# Mutating a helical minibinder against an ATP-cone protein

The target, an ATP-cone domain-containing protein from a Candidatus Saccharibacteria bacterium (possibly a single domain of it): MNEPHVLKRKTGQPEKFDALKLHSSIVAACLAVRAHDGEAHITAERVCRHVLDWLTTKSEVTSADIRRIAATHLSNYHSEAGYMYEHHSLMV

The starting 63-residue minibinder: SSIRYRFLAALLEINKRFLEAKERKYEEMGERGELEDPEEAERFLEVMREMYEELKEEVEEAR

The site was mostly helical. Binder helix 1 ran from a largely hydrophobic patch (target F17, A19, L20, C48 and L52) toward target H41 and D37, while helix 2 lay along target G38, I42, E45 and R49. All structures and changes in binding described here were computed, not measured. Each mutant was built on and compared with the reference, the best design up to that point, which stayed in place unless a replacement is noted.

## Contacts along the two helices

The first mutant combined R4→I, F7→L, K22→Q and M51→E. Binder R4 had grazed target L52 and D53, F7 had rested on target F17, A19, C48 and L52, K22 had paired with target D37, and M51 had lain against target I42 and E45. For this mutant, we'd expect binding to be weaker than the reference's. No reliable pose emerged. Losing a salt bridge and putting an acid near target E45 were both plausible costs, though neither was isolated.

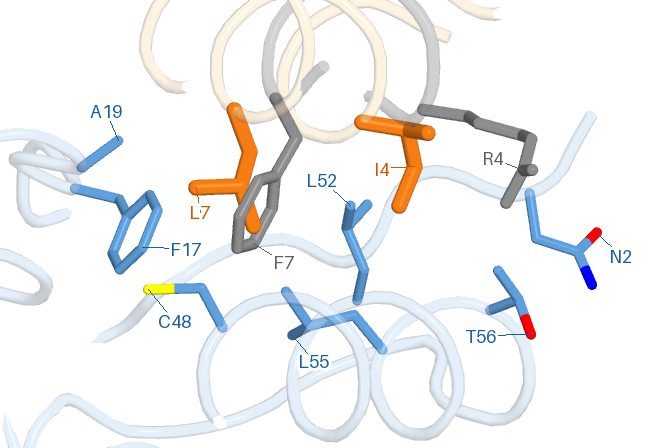
Binder F7→L and R4→I near target F17, A19, C48 and L52, with old side chains gray, new ones orange and target residues blue. These views use one predicted model apiece and draw its polar contacts as dashes; a bond that most other predictions lack is treated as absent in the text.

E58→D altered the helix 2 glutamate that formed a salt bridge with target R49. The binder bearing it was predicted to engage the target less tightly than the reference did, and its placement was uncertain. Aspartate keeps the charge but is a methylene shorter, so it may have struggled to reach the arginine.

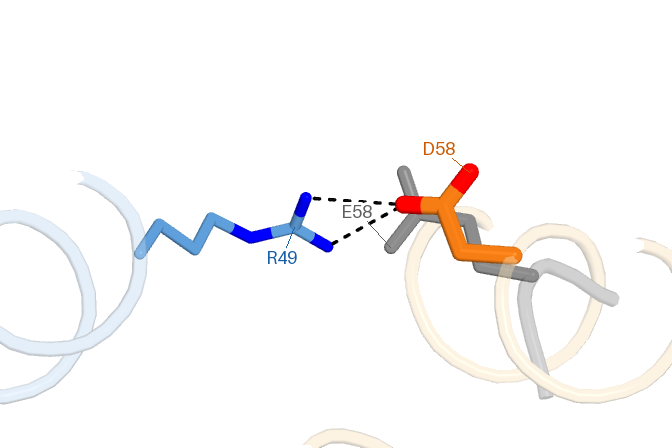
Binder E58→D beside target R49.

F7→L returned alongside R17→L, M51→W and L55→I. Binder F7 sat in the hydrophobic patch and M51 against target I42 and E45; binder L55 skimmed target E45 and R49, and R17 had no lasting contact. Under these mutations, predicted binding was much worse. With no dependable pose, the loss could not be traced to any one of them.

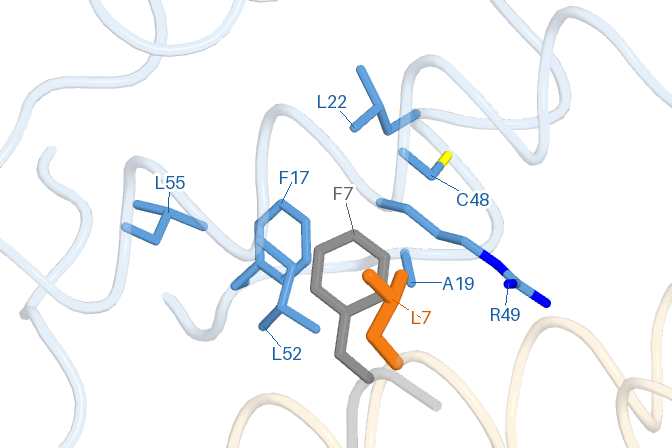
Binder F7→L among target F17, A19, C48 and L52.

I14→L changed a helix 1 residue nestled against target L20 and H23. We'd expect this mutant to bind far more weakly than the reference. It could not be placed with confidence. Leucine is the same size as isoleucine but branches one carbon farther out, which suggested that this spot demanded a particular shape as well as hydrophobicity.

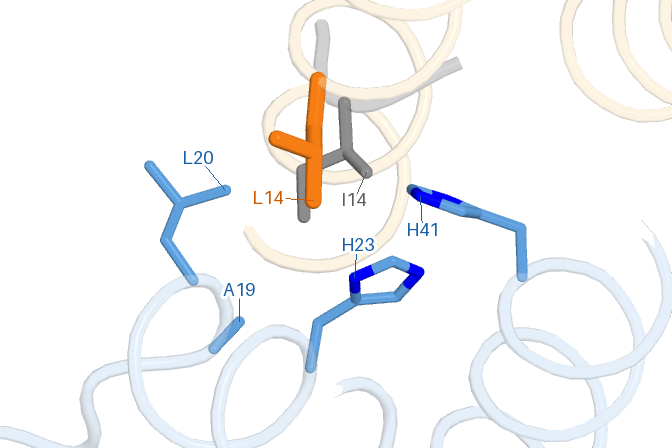
Binder I14→L next to target L20 and H23.

## Helix 1 and the patch around target A19 and L52

A10→T replaced a helix 1 alanine that only brushed target A19. The binder bearing it was predicted to engage the target much more tightly, and it became the reference. T10 packed against target A19 and L20, and binder R4 settled onto target L52. The small branched side chain probably filled space that alanine had left empty.

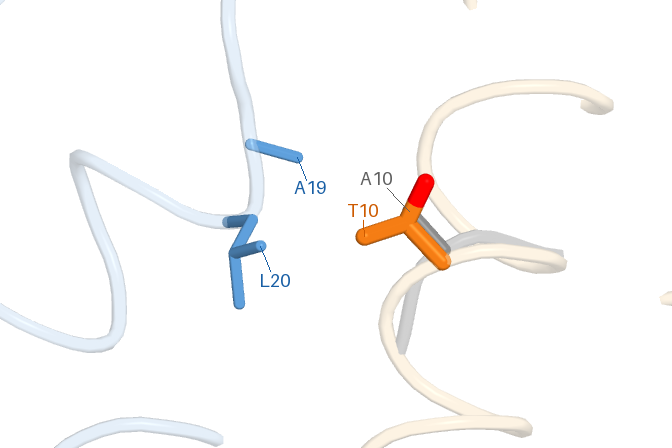
Binder A10→T beside target A19 and L20.

The next mutant carried F7→Y, L11→V, M51→Q and E58→N. In the reference, binder F7 covered the hydrophobic patch, now including target L55, while L11 touched target C48, M51 touched target I42 and E58 paired with target R49. Under this set, computed binding was far worse, with no trustworthy pose. A hydroxyl in the patch, shorter or more polar packing residues, and the missing charge could each have contributed.

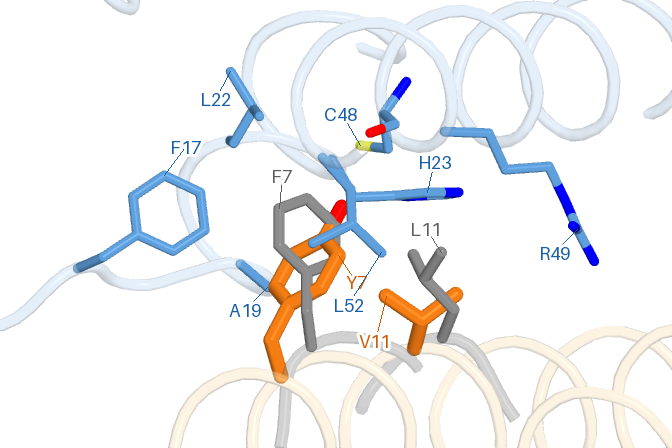
Binder F7→Y and L11→V near target F17, A19, C48 and L52, with the mutant laid onto the earlier design's pose.

I3→L changed the start of helix 1, where isoleucine leaned on target E3 and P4. For this mutant, we'd expect weaker binding than the reference's. L3 kept those neighbours and reached target L52 and L55, but binder R4 came off target L52 and binder F7 off target L55. Leucine may have competed with its own neighbours for that surface.

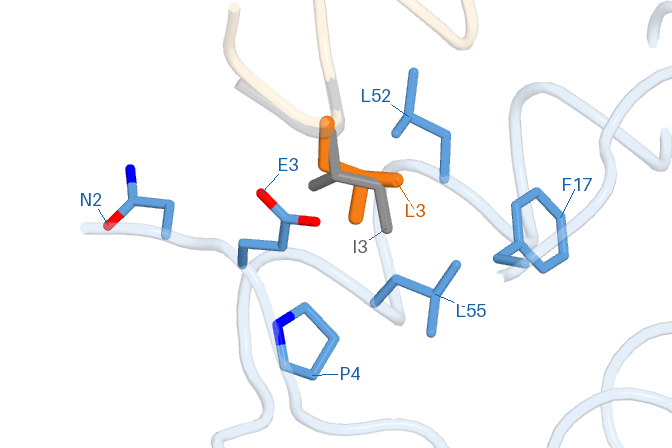
Binder I3→L near target E3, P4, L52 and L55.

F7→V removed the ring that lay across target F17, A19, C48, L52 and L55. The binder bearing it was predicted to engage the target more tightly, and it took over as the reference, with T10 retained. V7 still touched target F17, A19 and L52. Binder R4 left target L52, but I3 gained target L55, and R6 packed against target K16 despite their like charges. The smaller residue perhaps let this end of the helix seat better.

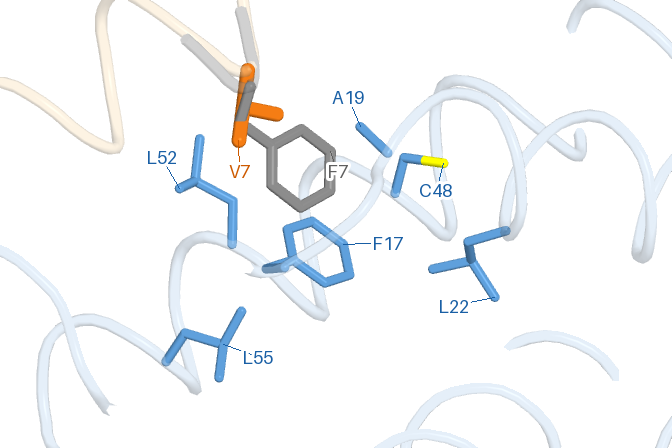
Binder F7→V among target F17, A19, C48, L52 and L55.

I3→L was then tried with V7 present, the isoleucine now touching target E3, P4, L52 and L55. Under this mutation, predicted binding was essentially unaffected. L3 traded target L55 for F17. The same substitution had been costly beside binder F7, so valine may have left it more room.

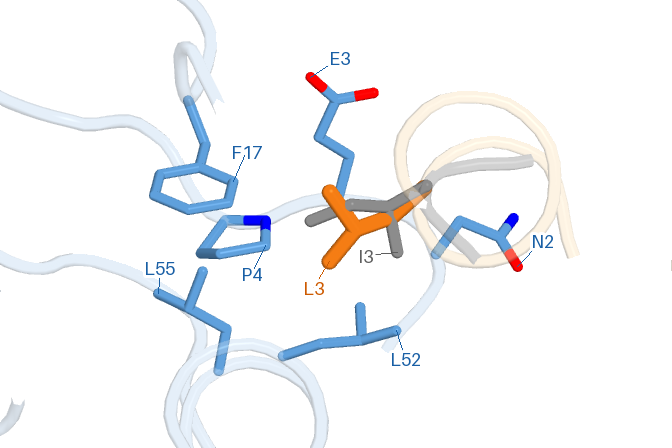
Binder I3→L with target E3, P4, F17, L52 and L55.

## The middle of the site and its flanks

Another mutant joined I3→L to N15→I, V47→T and M51→Q. Binder I3 had the contacts just described, N15 hydrogen-bonded to target E45, M51 rested on target I42, and V47 had no regular partner. We'd expect its binding to be weaker than the reference's. L3 kept only target E3 and L52, I15 hardly met target E45, Q51 just grazed target I42 and R46, and T47 stayed clear. Since I3→L alone had been neutral on this reference, the lost hydrogen bond and methionine packing were the likelier causes.

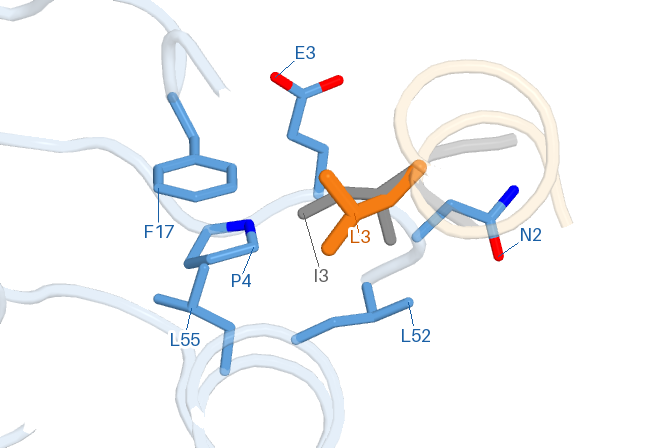
Binder I3→L near target E3, P4 and L52.

S1→P, L8→M, F18→W and K22→L came together. Binder S1 had brushed target N2, L8 had lain on target L52, F18 had covered target D37, G38 and H41, and K22 had paired with D37. The binder bearing all four was predicted to engage the target far less tightly. M8 and W18 preserved the old packing, and W18 added a hydrogen bond to target D37, but P1 and L22 made no stable contact. Binder I3 also left target L55, while R6 lost its packing on target K16 and its hydrogen bond to the target F17 backbone. The new bond apparently could not offset these losses and the broken salt bridge.

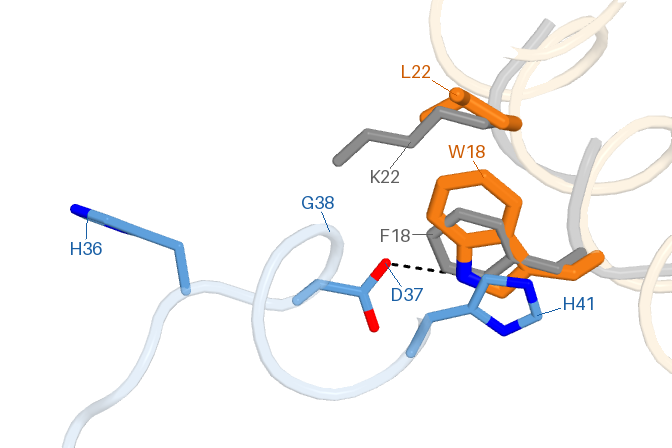
Binder F18→W and K22→L near target D37, G38 and H41.

V7→I, L8→A, F44→Y and L55→I spanned both helices. Binder V7 had touched target F17, A19 and L52, L8 had shared L52, F44 had covered target G38, and binder L55 had skimmed target E45 and R49. Under these mutations, modelled binding was much worse, and the pose was unresolved. Alanine may have left target L52 poorly covered, though the other changes could have mattered as much.

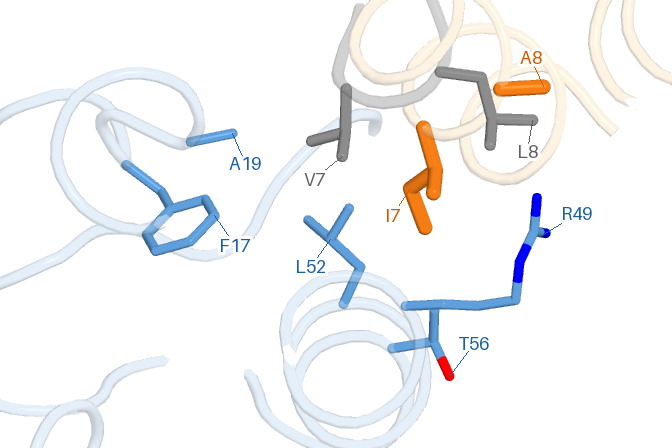
Binder V7→I and L8→A near target F17, A19 and L52.

The following mutant had R6→N, N15→L, K22→N and M51→K. Binder R6 had paired with target E3, packed on K16 and hydrogen-bonded to the F17 backbone. Binder N15, K22 and M51 had engaged target E45, D37 and I42, respectively. We'd expect far weaker binding than the reference's. No credible pose was found, possibly because several polar anchors were removed at once.

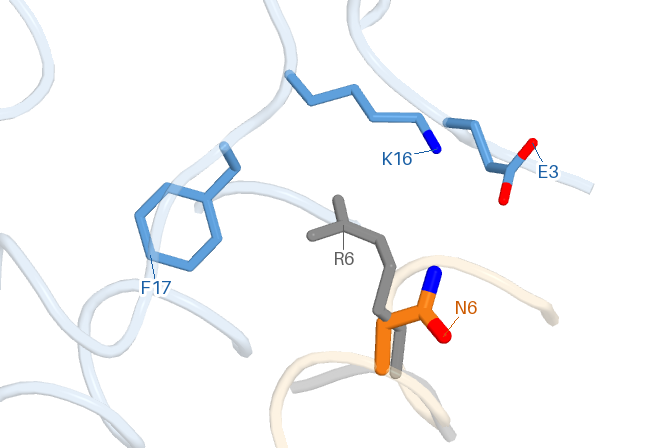
Binder R6→N near target E3, K16 and F17.

R6→K, L8→V, F44→W and L55→V kept each residue's chemical class. Binder R6 had held target E3, K16 and F17, L8 had met target L52, F44 had met target G38, and binder L55 had lightly touched target E45 and R49. The binder bearing them was predicted to engage the target much less tightly, with no settled placement. Lysine offers fewer hydrogen bonds than arginine and valine favours helices less than leucine, but the cause remained open.

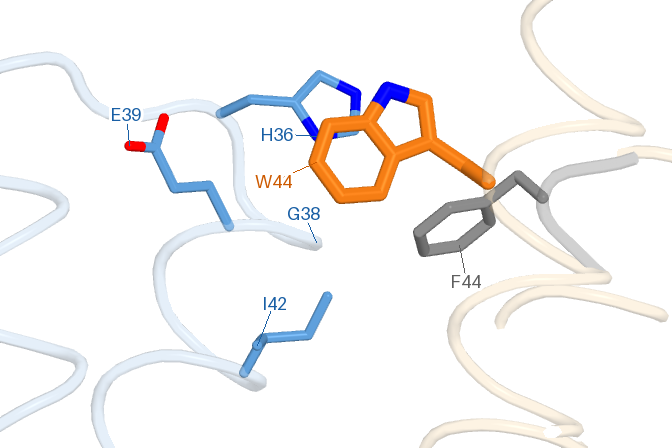
Binder F44→W near target H36, G38, E39 and I42.

R4→F, V7→S, F44→W and E58→Y were also combined. Binder R4 had grazed target L52 and D53, V7 had sat in the hydrophobic patch, F44 had covered target G38, and E58 had paired with target R49. Under this combination, predicted binding was far worse, and no pose could be trusted. Serine in a nonpolar patch and the removal of the acid were possible reasons.

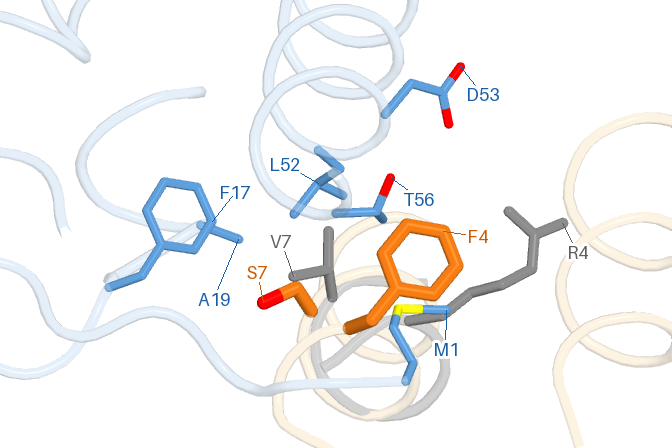
Binder V7→S and R4→F near target F17, A19, L52 and D53.

## The edges of the interface

F44→V alone replaced the helix 2 ring lying over target G38. For this mutant, we'd expect binding to be weaker than the reference's. V44 had no persistent target contact. Glycine offers no side chain to meet, and in this background valine was probably too short to reach the surface.

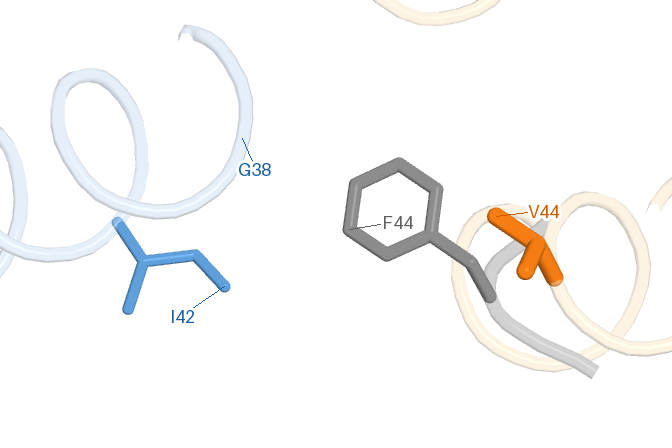
Binder F44→V near target G38 and I42.

R4→M changed the helix 1 arginine that sat at the fringe of target L52 and D53. The binder bearing it was predicted to engage the target far less tightly. M4 did pack against target L52, so the contacts did not explain the drop. A positive charge near target D53 may have helped even without a salt bridge.

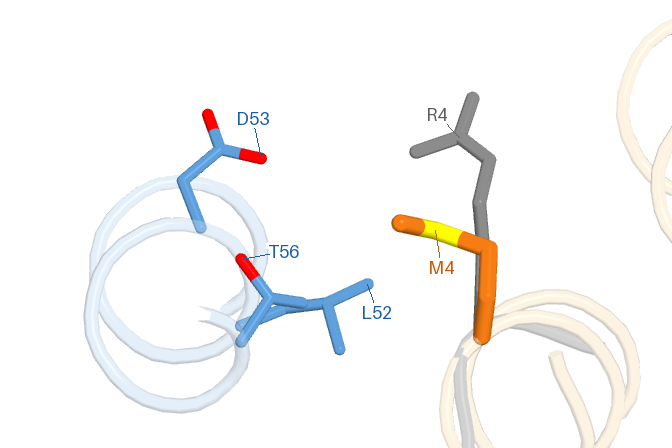
Binder R4→M beside target L52 and D53.

L55→Y enlarged a helix 2 residue that made only glancing contact with target E45 and R49. Under this mutation, computed binding was worse. Y55 packed on both and hydrogen-bonded to target E45, so added contact was no guarantee of a gain. Shielding these charged residues from water may have cost more than the ring returned.

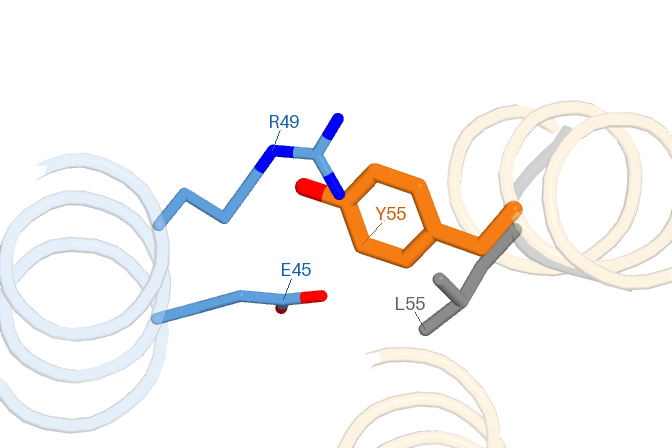
Binder L55→Y beside target E45 and R49.

I3→L, K25→E, E40→R and F44→V were made together. Binder I3 had touched target E3, P4, L52 and L55, and F44 had covered target G38; K25 and E40 had no consistent partners. We'd expect this mutant to bind more strongly than the reference, which it replaced. R40 packed on target H36 and formed a salt bridge with target E39, while V44 now reached target H36, G38 and I42. L3 lay on target F17 and L52, and E25 stayed out of contact. Binder Y26, V47 and M51 gained target D37, I42 and E45, respectively, although F18 left D37. Separately, I3→L had been neutral on this reference and F44→V harmful. The charge reversal at 40 may have drawn helix 2 close enough for valine to fit, but it was never tested alone.

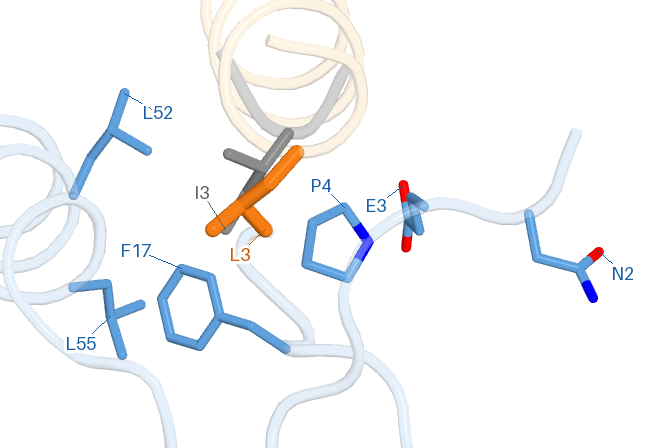
Binder I3→L near target E3, P4, F17 and L52.

## The resulting complex

The best design carried I3→L, F7→V, A10→T, K25→E, E40→R and F44→V. It had a confidently modelled interface and was predicted to bind far better than the starting binder.

Its sequence: SSLRYRVLATLLEINKRFLEAKEREYEEMGERGELEDPERAERVLEVMREMYEELKEEVEEAR

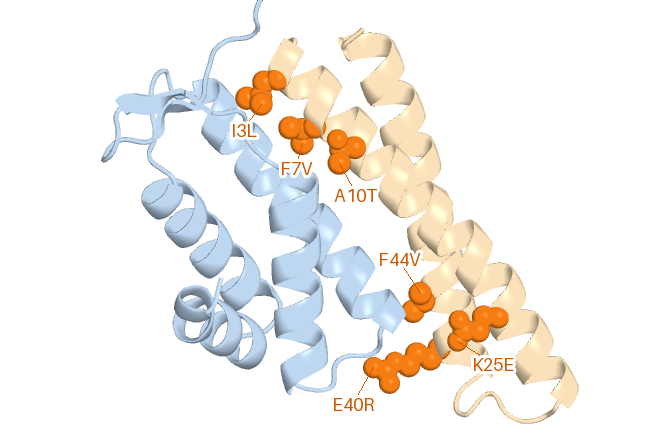
The whole final complex, with the target pale blue, the binder pale orange and side chains that differ from the start as orange spheres.

## What this target wants from a binder

The predictions favored compact, branched side chains on helix 1: valine at 7 against target F17, A19 and L52, threonine at 10 against A19 and L20, and isoleucine at 14 against L20 and H23. Each had support from a single mutation. Binder L3, L8, L11 and F18 supplied further packing, as did V44, V47, M48 and M51 around target I42, although V44 appeared only in combination to suit the site.

Around that core, the favored design matched the target's polar groups: binder R6 with target E3 and the F17 backbone, N15 with E45, K22 and Y26 with D37, R40 with E39, and E58 with R49. Among these, only position 58 was varied alone, and glutamate was preferred to the shorter aspartate.

The predictions argued against leucine at binder position 14, methionine in place of R4, tyrosine at 55, and valine at 44 without its accompanying mutations. Combinations that stripped away polar anchors also fared poorly. Overall, they favored close fit and complementary charge over sheer bulk, with the choices at binder positions 3 and 44 depending on the surrounding residues.